# A helical minibinder against ribonuclease VapC

## The starting interface

The starting design is an 83-residue minibinder that lays two helices against a mostly helical surface of ribonuclease VapC from Hyphomicrobiales. Every structure and every effect on binding described here comes from computation, not from experiment.

Target sequence: MIDASALLAILLEEPEARNVRGRIASADGPFTSPLAIYETVARLVRLYGMSPQQADAIVRALLKEYGAKIVDVDDTITPHALDALDRYGRGRHPARLNFGDCFAYACARAHDAPLIYKGDDFAKTDLA

Starting binder sequence: DERQRRALALIRLFARAVRLFYRAWVRDGDERYFRELRRAYEELRRYLNRRPYLSRREVRSVISLASYIENAYREFERRRRRR

Modelled complex:
Amino acid sequence: MIDASALLAILLEEPEARNVRGRIASADGPFTSPLAIYETVARLVRLYGMSPQQADAIVRALLKEYGAKIVDVDDTITPHALDALDRYGRGRHPARLNFGDCFAYACARAHDAPLIYKGDDFAKTDLA
Amino acid sequence: DERQRRALALIRLFARAVRLFYRAWVRDGDERYFRELRRAYEELRRYLNRRPYLSRREVRSVISLASYIENAYREFERRRRRR
């Protein structure tokens, strides 16, 4: 499961980009969610003042470059997101997962897939 | 200063995105990639027409990136017309 932090690391050519690219290339059937796309788009809009349509086109072009699928977020994801909130949520655990983090965690767990991310947000979780 | 830093970062992002947009368009023919590249090119032109204050190094960087984006846009347009 490709988190928004991983997509941003690649798009912004951050120091972690090489590591993130390697992890995506090693993944069996890389995928992301509509929530991760939205979160990535929203960050690009805030950082650069571009339109959401421009940011969406960039993100989708990147996903196509890696052959990444976009999987639905349905109600089968909800229990995993609530478990992430309970175990790792902001105010409950040092990991301090926010809304987007809980759903990124949940998508990875529900699909029995590794979580591909940048930074420390998931480092204190069982998906580190 | 911060506004100029963001504008330069955006121009650099568009320069990298040019190849991504072309490759994505080749894969599925989705016209959004051409439309958004055209929009980025037009926004770059409008920014430069305002004559923003840029350092000598920044001016060189912007001219190089603008030329790259323009050449890529023209090449994309030519290939699109053949399709």

The binder's first helix supplies the nonpolar centre of the interface. Its A9, L10 and L13 rest against target Y48, its L13, F14, A17 and F21 gather around target I58, and its L20 meets target L62. Salt bridges flank this patch, joining binder R16 to target E13, binder R23 and R27 to target E65, and binder D28 to target K64. The second helix places R32, Y33, E36 and R39 along the target helix that includes Q54 and K64.

Each candidate carries one or more swaps and is compared with the parent, the best design up to that point. Swaps always refer to binder residues.

## The first helix and its neighbours

The first candidate, D28->E, ranks lower than the parent. D28 sits late in the first helix, paired with target K64. Glutamate keeps the charge and adds a methylene group, so reach may matter, but the candidate cannot be placed reliably on the target and the cause is uncertain.

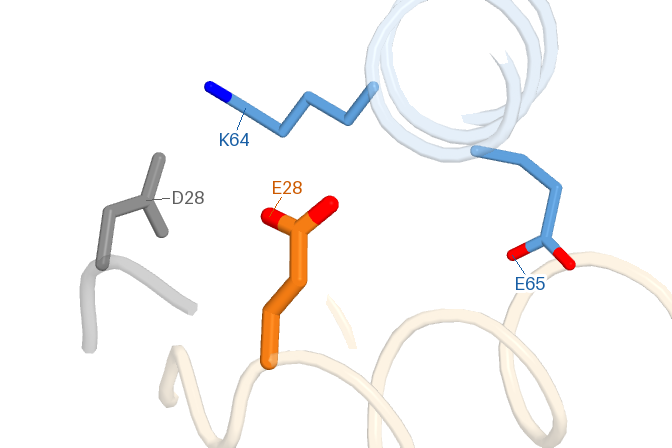
D28->E, overlaid on the parent's pose near target K64 and E65, with the old side chain in gray, the new one in orange and target residues in blue. Here and below, any dashes link polar atoms that lie close in one sampled model; the description keeps to bonds found in a majority of the models.

With F21->Q, predicted binding is much weaker. The parent's ring covers target A57, I58 and A61, a nonpolar stretch of helix. No dependable pose emerges for the candidate, but a polar amide would probably give up its water there and find little to bond with.

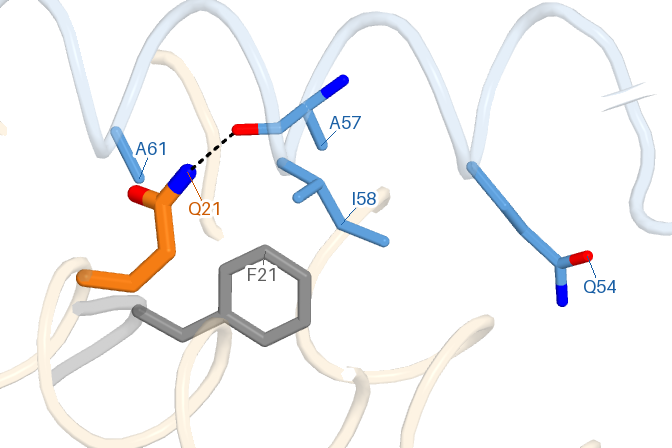
F21->Q beside target Q54, A57, I58 and A61.

The L20->K candidate is expected to be a far weaker binder. In the parent, L20 lies against target L62 and E65. Although lysine could in principle pair with that glutamate, burying a charge beside the leucine plausibly costs more than it gains. The new pose is too uncertain to confirm this.

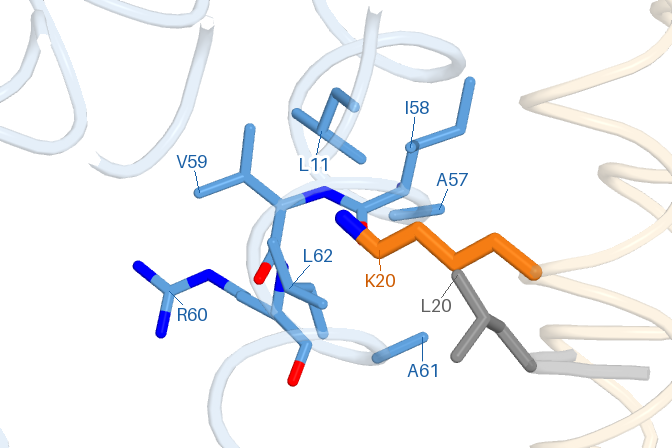
L20->K, overlaid on the parent's pose, with target L11 and the stretch from A57 to L62.

Combining R16->I, F21->Y and E36->D reduces predicted binding. Isoleucine cannot reproduce the arginine's salt bridge to target E13 or its hydrogen bond to the backbone of target L11. Tyrosine brings a hydroxyl to a nonpolar site, and aspartate shortens a side chain that touches target Q54 and A57. The binding mode is unresolved, and no single swap can be blamed.

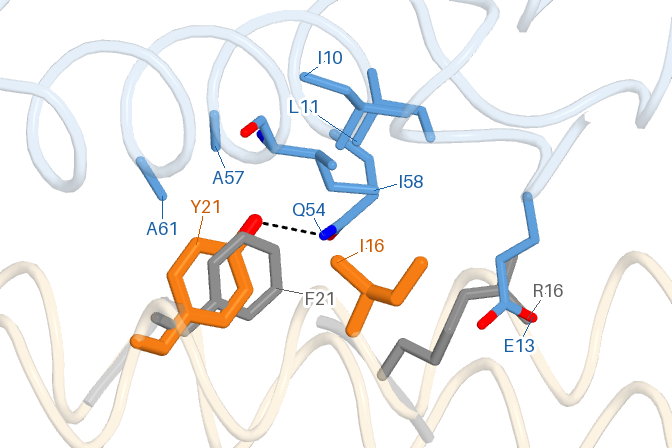
F21->Y and R16->I with target L11, E13, A57, I58 and A61.

The candidate with F14->Y, F21->Y and R32->H ranks lower. Both phenylalanines contact target I58 in the parent, while R32 pairs with target D56. Added hydroxyls may suit the patch poorly, and a mostly neutral histidine is unlikely to keep the salt bridge. These effects cannot be separated, and the candidate's placement is uncertain.

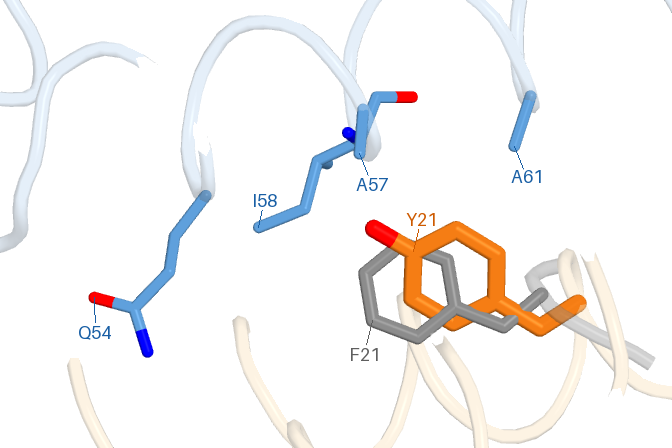
F21->Y beside target Q54, A57, I58 and A61.

## The second helix and the periphery

R32->Y improves predicted binding. The arginine, on the second helix, bridges to target D56 but also lies near the positive charge of target R60. Tyrosine gives up the bridge and keeps the contact with target A57, so relief of repulsion is a plausible explanation. The gain comes despite lost contacts from binder A24, Y33 and E36 to target A61, A57 and Q54, respectively. This candidate becomes the parent.

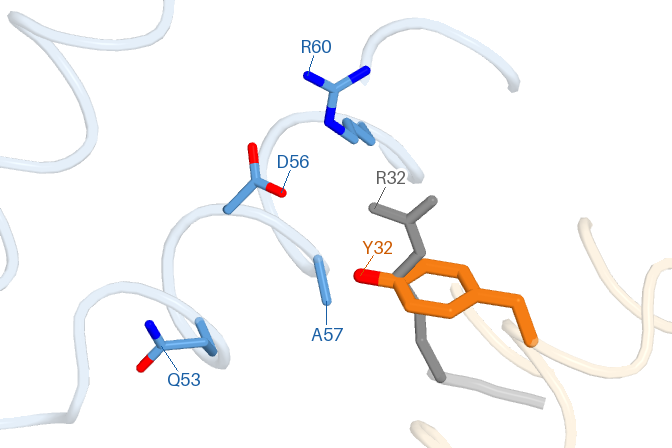
R32->Y with target Q53, D56, A57 and R60.

On this parent, E36->A gives weaker predicted binding. The glutamate leans on target A57, whereas alanine loses that contact and hydrogen-bonds through its backbone to target Q54. Binder A24 also reaches target K64. These small exchanges do not clearly explain the decline, and the parent keeps E36.

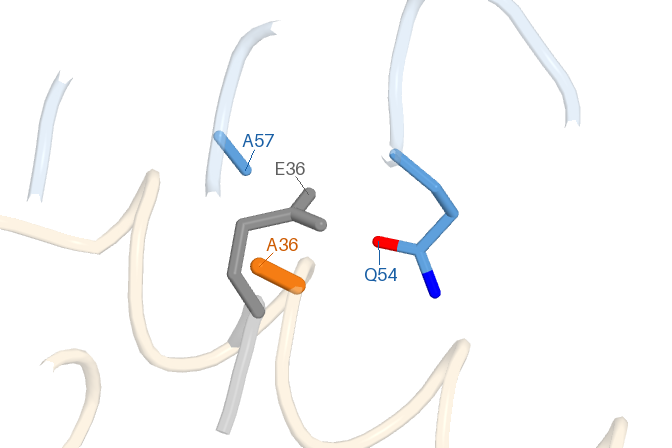
E36->A beside target Q54 and A57.

R5->P leaves predicted binding essentially unchanged. Neither residue, early in the first helix, makes lasting contact with the target, and proline is often tolerated near the start of a helix. Binder R12 gains a salt bridge to target E13 and binder L20 a contact with target A61, without evident benefit. The swap is not kept.

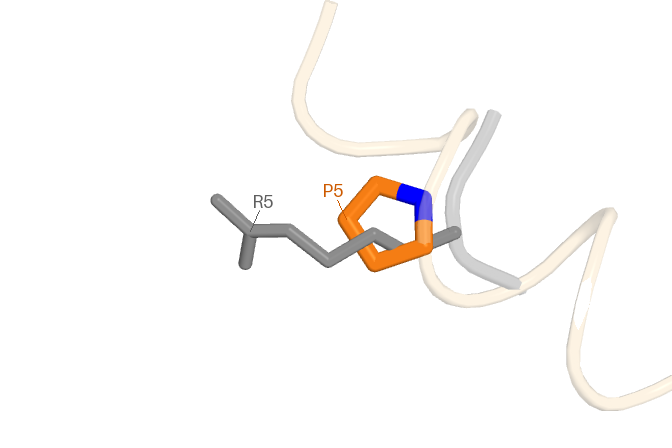
R5->P, with no target residue near enough to be drawn.

## The nonpolar patch and its rim

Together, F14->Y, D28->E and L44->F make a candidate that is expected to be a weaker binder. F14 only grazes target Q54 in this parent, while Y14 hydrogen-bonds to it and meets target M50. E28 retains the bridge to target K64, and binder position 44 has no stable target contact before or after. Elsewhere, binder L13 loses target Y48, binder Y33 loses target A61, and binder R27 loses a hydrogen bond to the backbone of target K64. These losses may outweigh the local gains, but they cannot be traced to one swap.

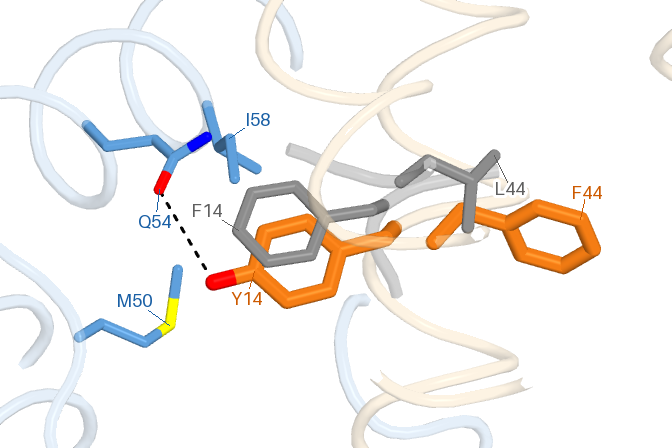
F14->Y and L44->F, shown with target M50, Q54 and I58.

With D1->S, R16->L and F21->L, the candidate ranks about level with the parent. Position 1 stays out of the interface. L16 trades the arginine's polar bonds for nonpolar contact with target L11. L21 keeps target A57 and A61 but not I58, and target A61 gains binder L20 as a neighbour while losing binder Y33. Leucine seems acceptable at both 16 and 21, although opposing effects could cancel. The parent stays as it is.

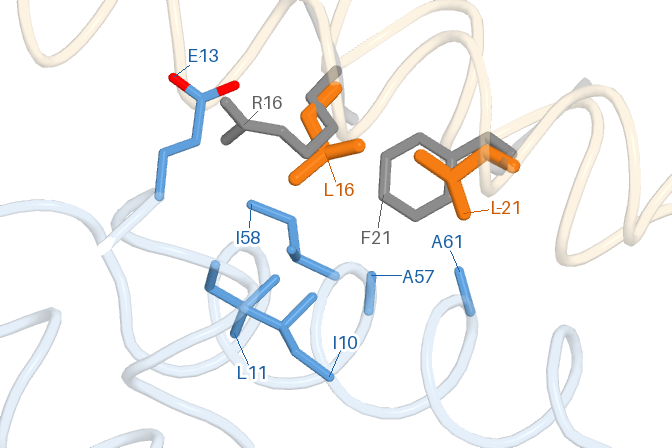
R16->L and F21->L with target L11, E13, A57, I58 and A61.

Predicted binding is stronger with L13->F, F14->Y and F21->L. Where the parent's L13 touches only target Y48, F13 nestles among target L11, L12, L44, Y48, M50 and I58. Y14 lies against target M50, and L21 against target A57 and I58. Binder Y32 gains hydrogen bonds to target D56 and the backbone of target Q53, binder A24 regains target A61, and binder A9 leaves target Y48. Fuller occupation of a nonpolar pocket by the F13 ring is a reasonable interpretation, but no candidate isolates that swap. All three pass into the new parent.

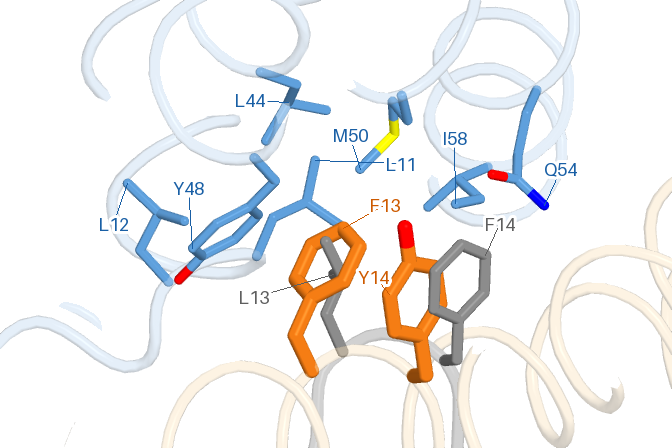
L13->F and F14->Y among target L11, L12, L44, Y48, M50, Q54 and I58.

The candidate carrying R6->M, Y14->Q and L21->I ranks far lower. M6 merely brushes target L47, whose backbone accepts a hydrogen bond from the parent's arginine. Q14 gives up target M50 for a glancing contact with target Q54, and the branched I21 keeps target I58 but loses A57. The first helix thus appears to loosen at several points, which new links from binder E36 to target Q53 and binder E43 to target Q54 do not offset.

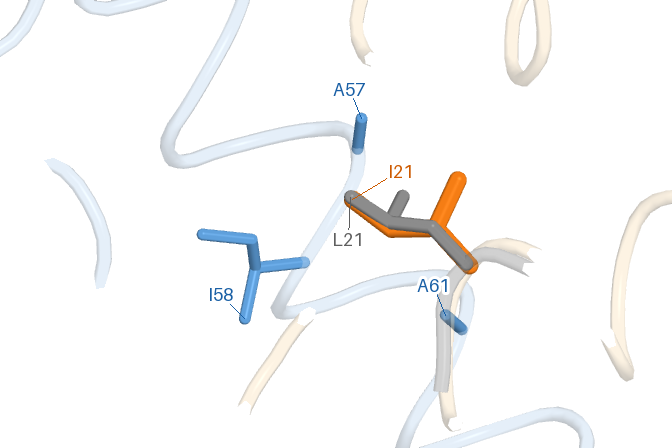
L21->I beside target A57, I58 and A61.

A17->Y sharply reduces predicted binding. The small alanine sits against target I58 in the middle of the patch. Tyrosine keeps that contact, touches target L11 and hydrogen-bonds to the backbone of target I10 and L11, while binder Y14 gains a bond to target Q54. However, binder R6, L10 and F13 lose their contacts with target L47, Y48 and L11, respectively. The bulky ring probably crowds its neighbours out of place.

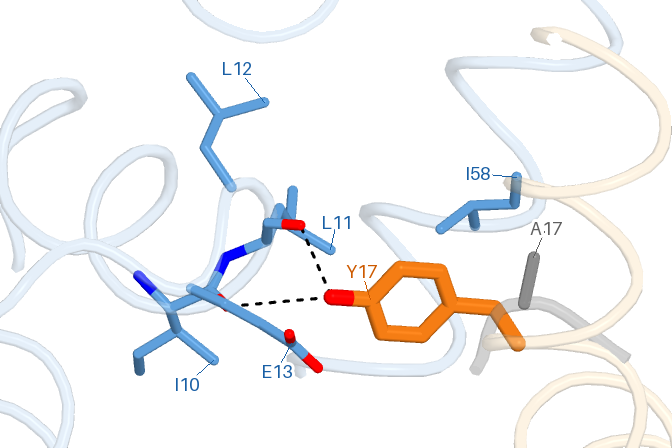
A17->Y with target I10, L11, L12, E13 and I58.

## The amino terminus and the polar edges

D1->S on its own leaves predicted binding about the same. Neither side chain engages the target from this terminal loop. The contact between binder Y14 and target M50 disappears without apparent cost, and the swap is not carried forward.

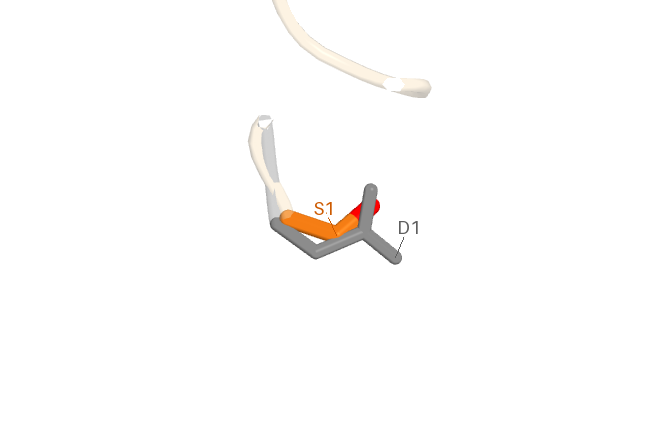
D1->S, with no target residue near enough to be drawn.

E36->A, now made in the parent with F13, Y14 and L21, ranks higher. Here the glutamate touches target Q54 and A57, and alanine again replaces such contact with a backbone hydrogen bond to target Q54. Binder Y32 loses a hydrogen bond to the backbone of target A57. Since the same swap ranks lower in the earlier parent, its value seems to depend on how the first helix sits, although the contacts do not explain the reversal. This candidate becomes the parent.

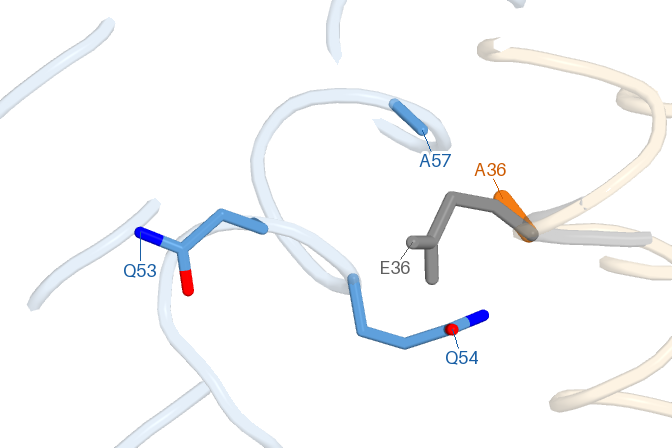
E36->A beside target Q53, Q54 and A57.

With R16->L alone, predicted binding is effectively unchanged. The salt bridge to target E13 and the hydrogen bond to the backbone of target L11 give way to nonpolar contact with that leucine. Polar bonds at an interface edge compete with water, which may explain the even exchange. R16 is retained.

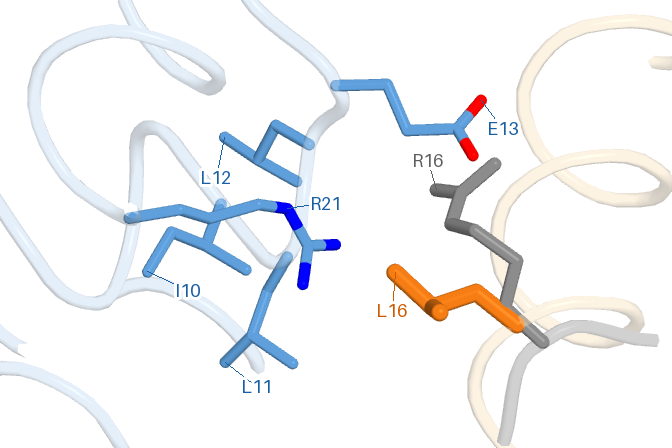
R16->L with target I10, L11, L12, E13 and R21.

## The final interface

The best design carries L13->F, F14->Y, F21->L, R32->Y and E36->A. It is expected to be a much stronger binder than the starting design, and its interface is modelled with confidence.

Final binder sequence: DERQRRALALIRFYARAVRLLYRAWVRDGDEYYFRALRRAYEELRRYLNRRPYLSRREVRSVISLASYIENAYREFERRRRRR

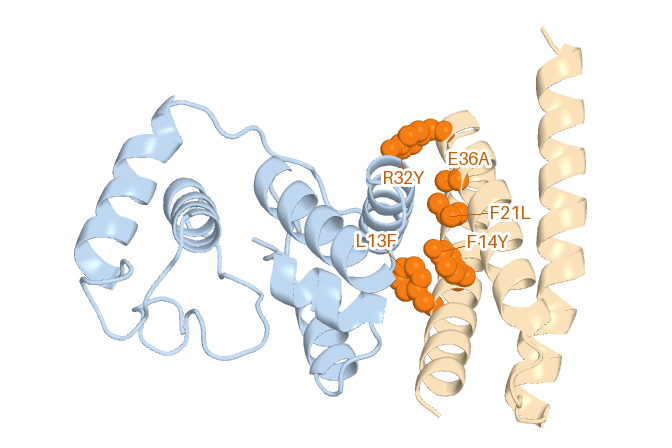
The whole final complex, with the target in pale blue, the binder in pale orange and side chains that differ from the start as orange spheres.

The predictions favor a continuous nonpolar face on the binder's first helix. F13 occupies the pocket bounded by target L11, L44, Y48, M50 and I58, and is favored as a set with Y14 and L21. Around them, binder L10 meets target Y48, a small residue at binder position 17 fits against target I58, and binder L20 covers target L62. On the second helix, tyrosine is preferred to arginine at position 32, near target D56 and R60, while binder Y33 lies along the same target helix. Alanine at position 36 helps only in the parent with the revised first helix.

At the edges, the best design keeps binder R6 and R27 bonded to the target backbone, and binder R23 and D28 paired with target E65 and K64. Binder position 16 accepts arginine or leucine, and the swaps tried at positions 1 and 5 matter little. The predictions argue against lengthening binder D28 to glutamate, and most strongly against a bulky ring at 17, a positive charge at 20 or a polar amide at 21.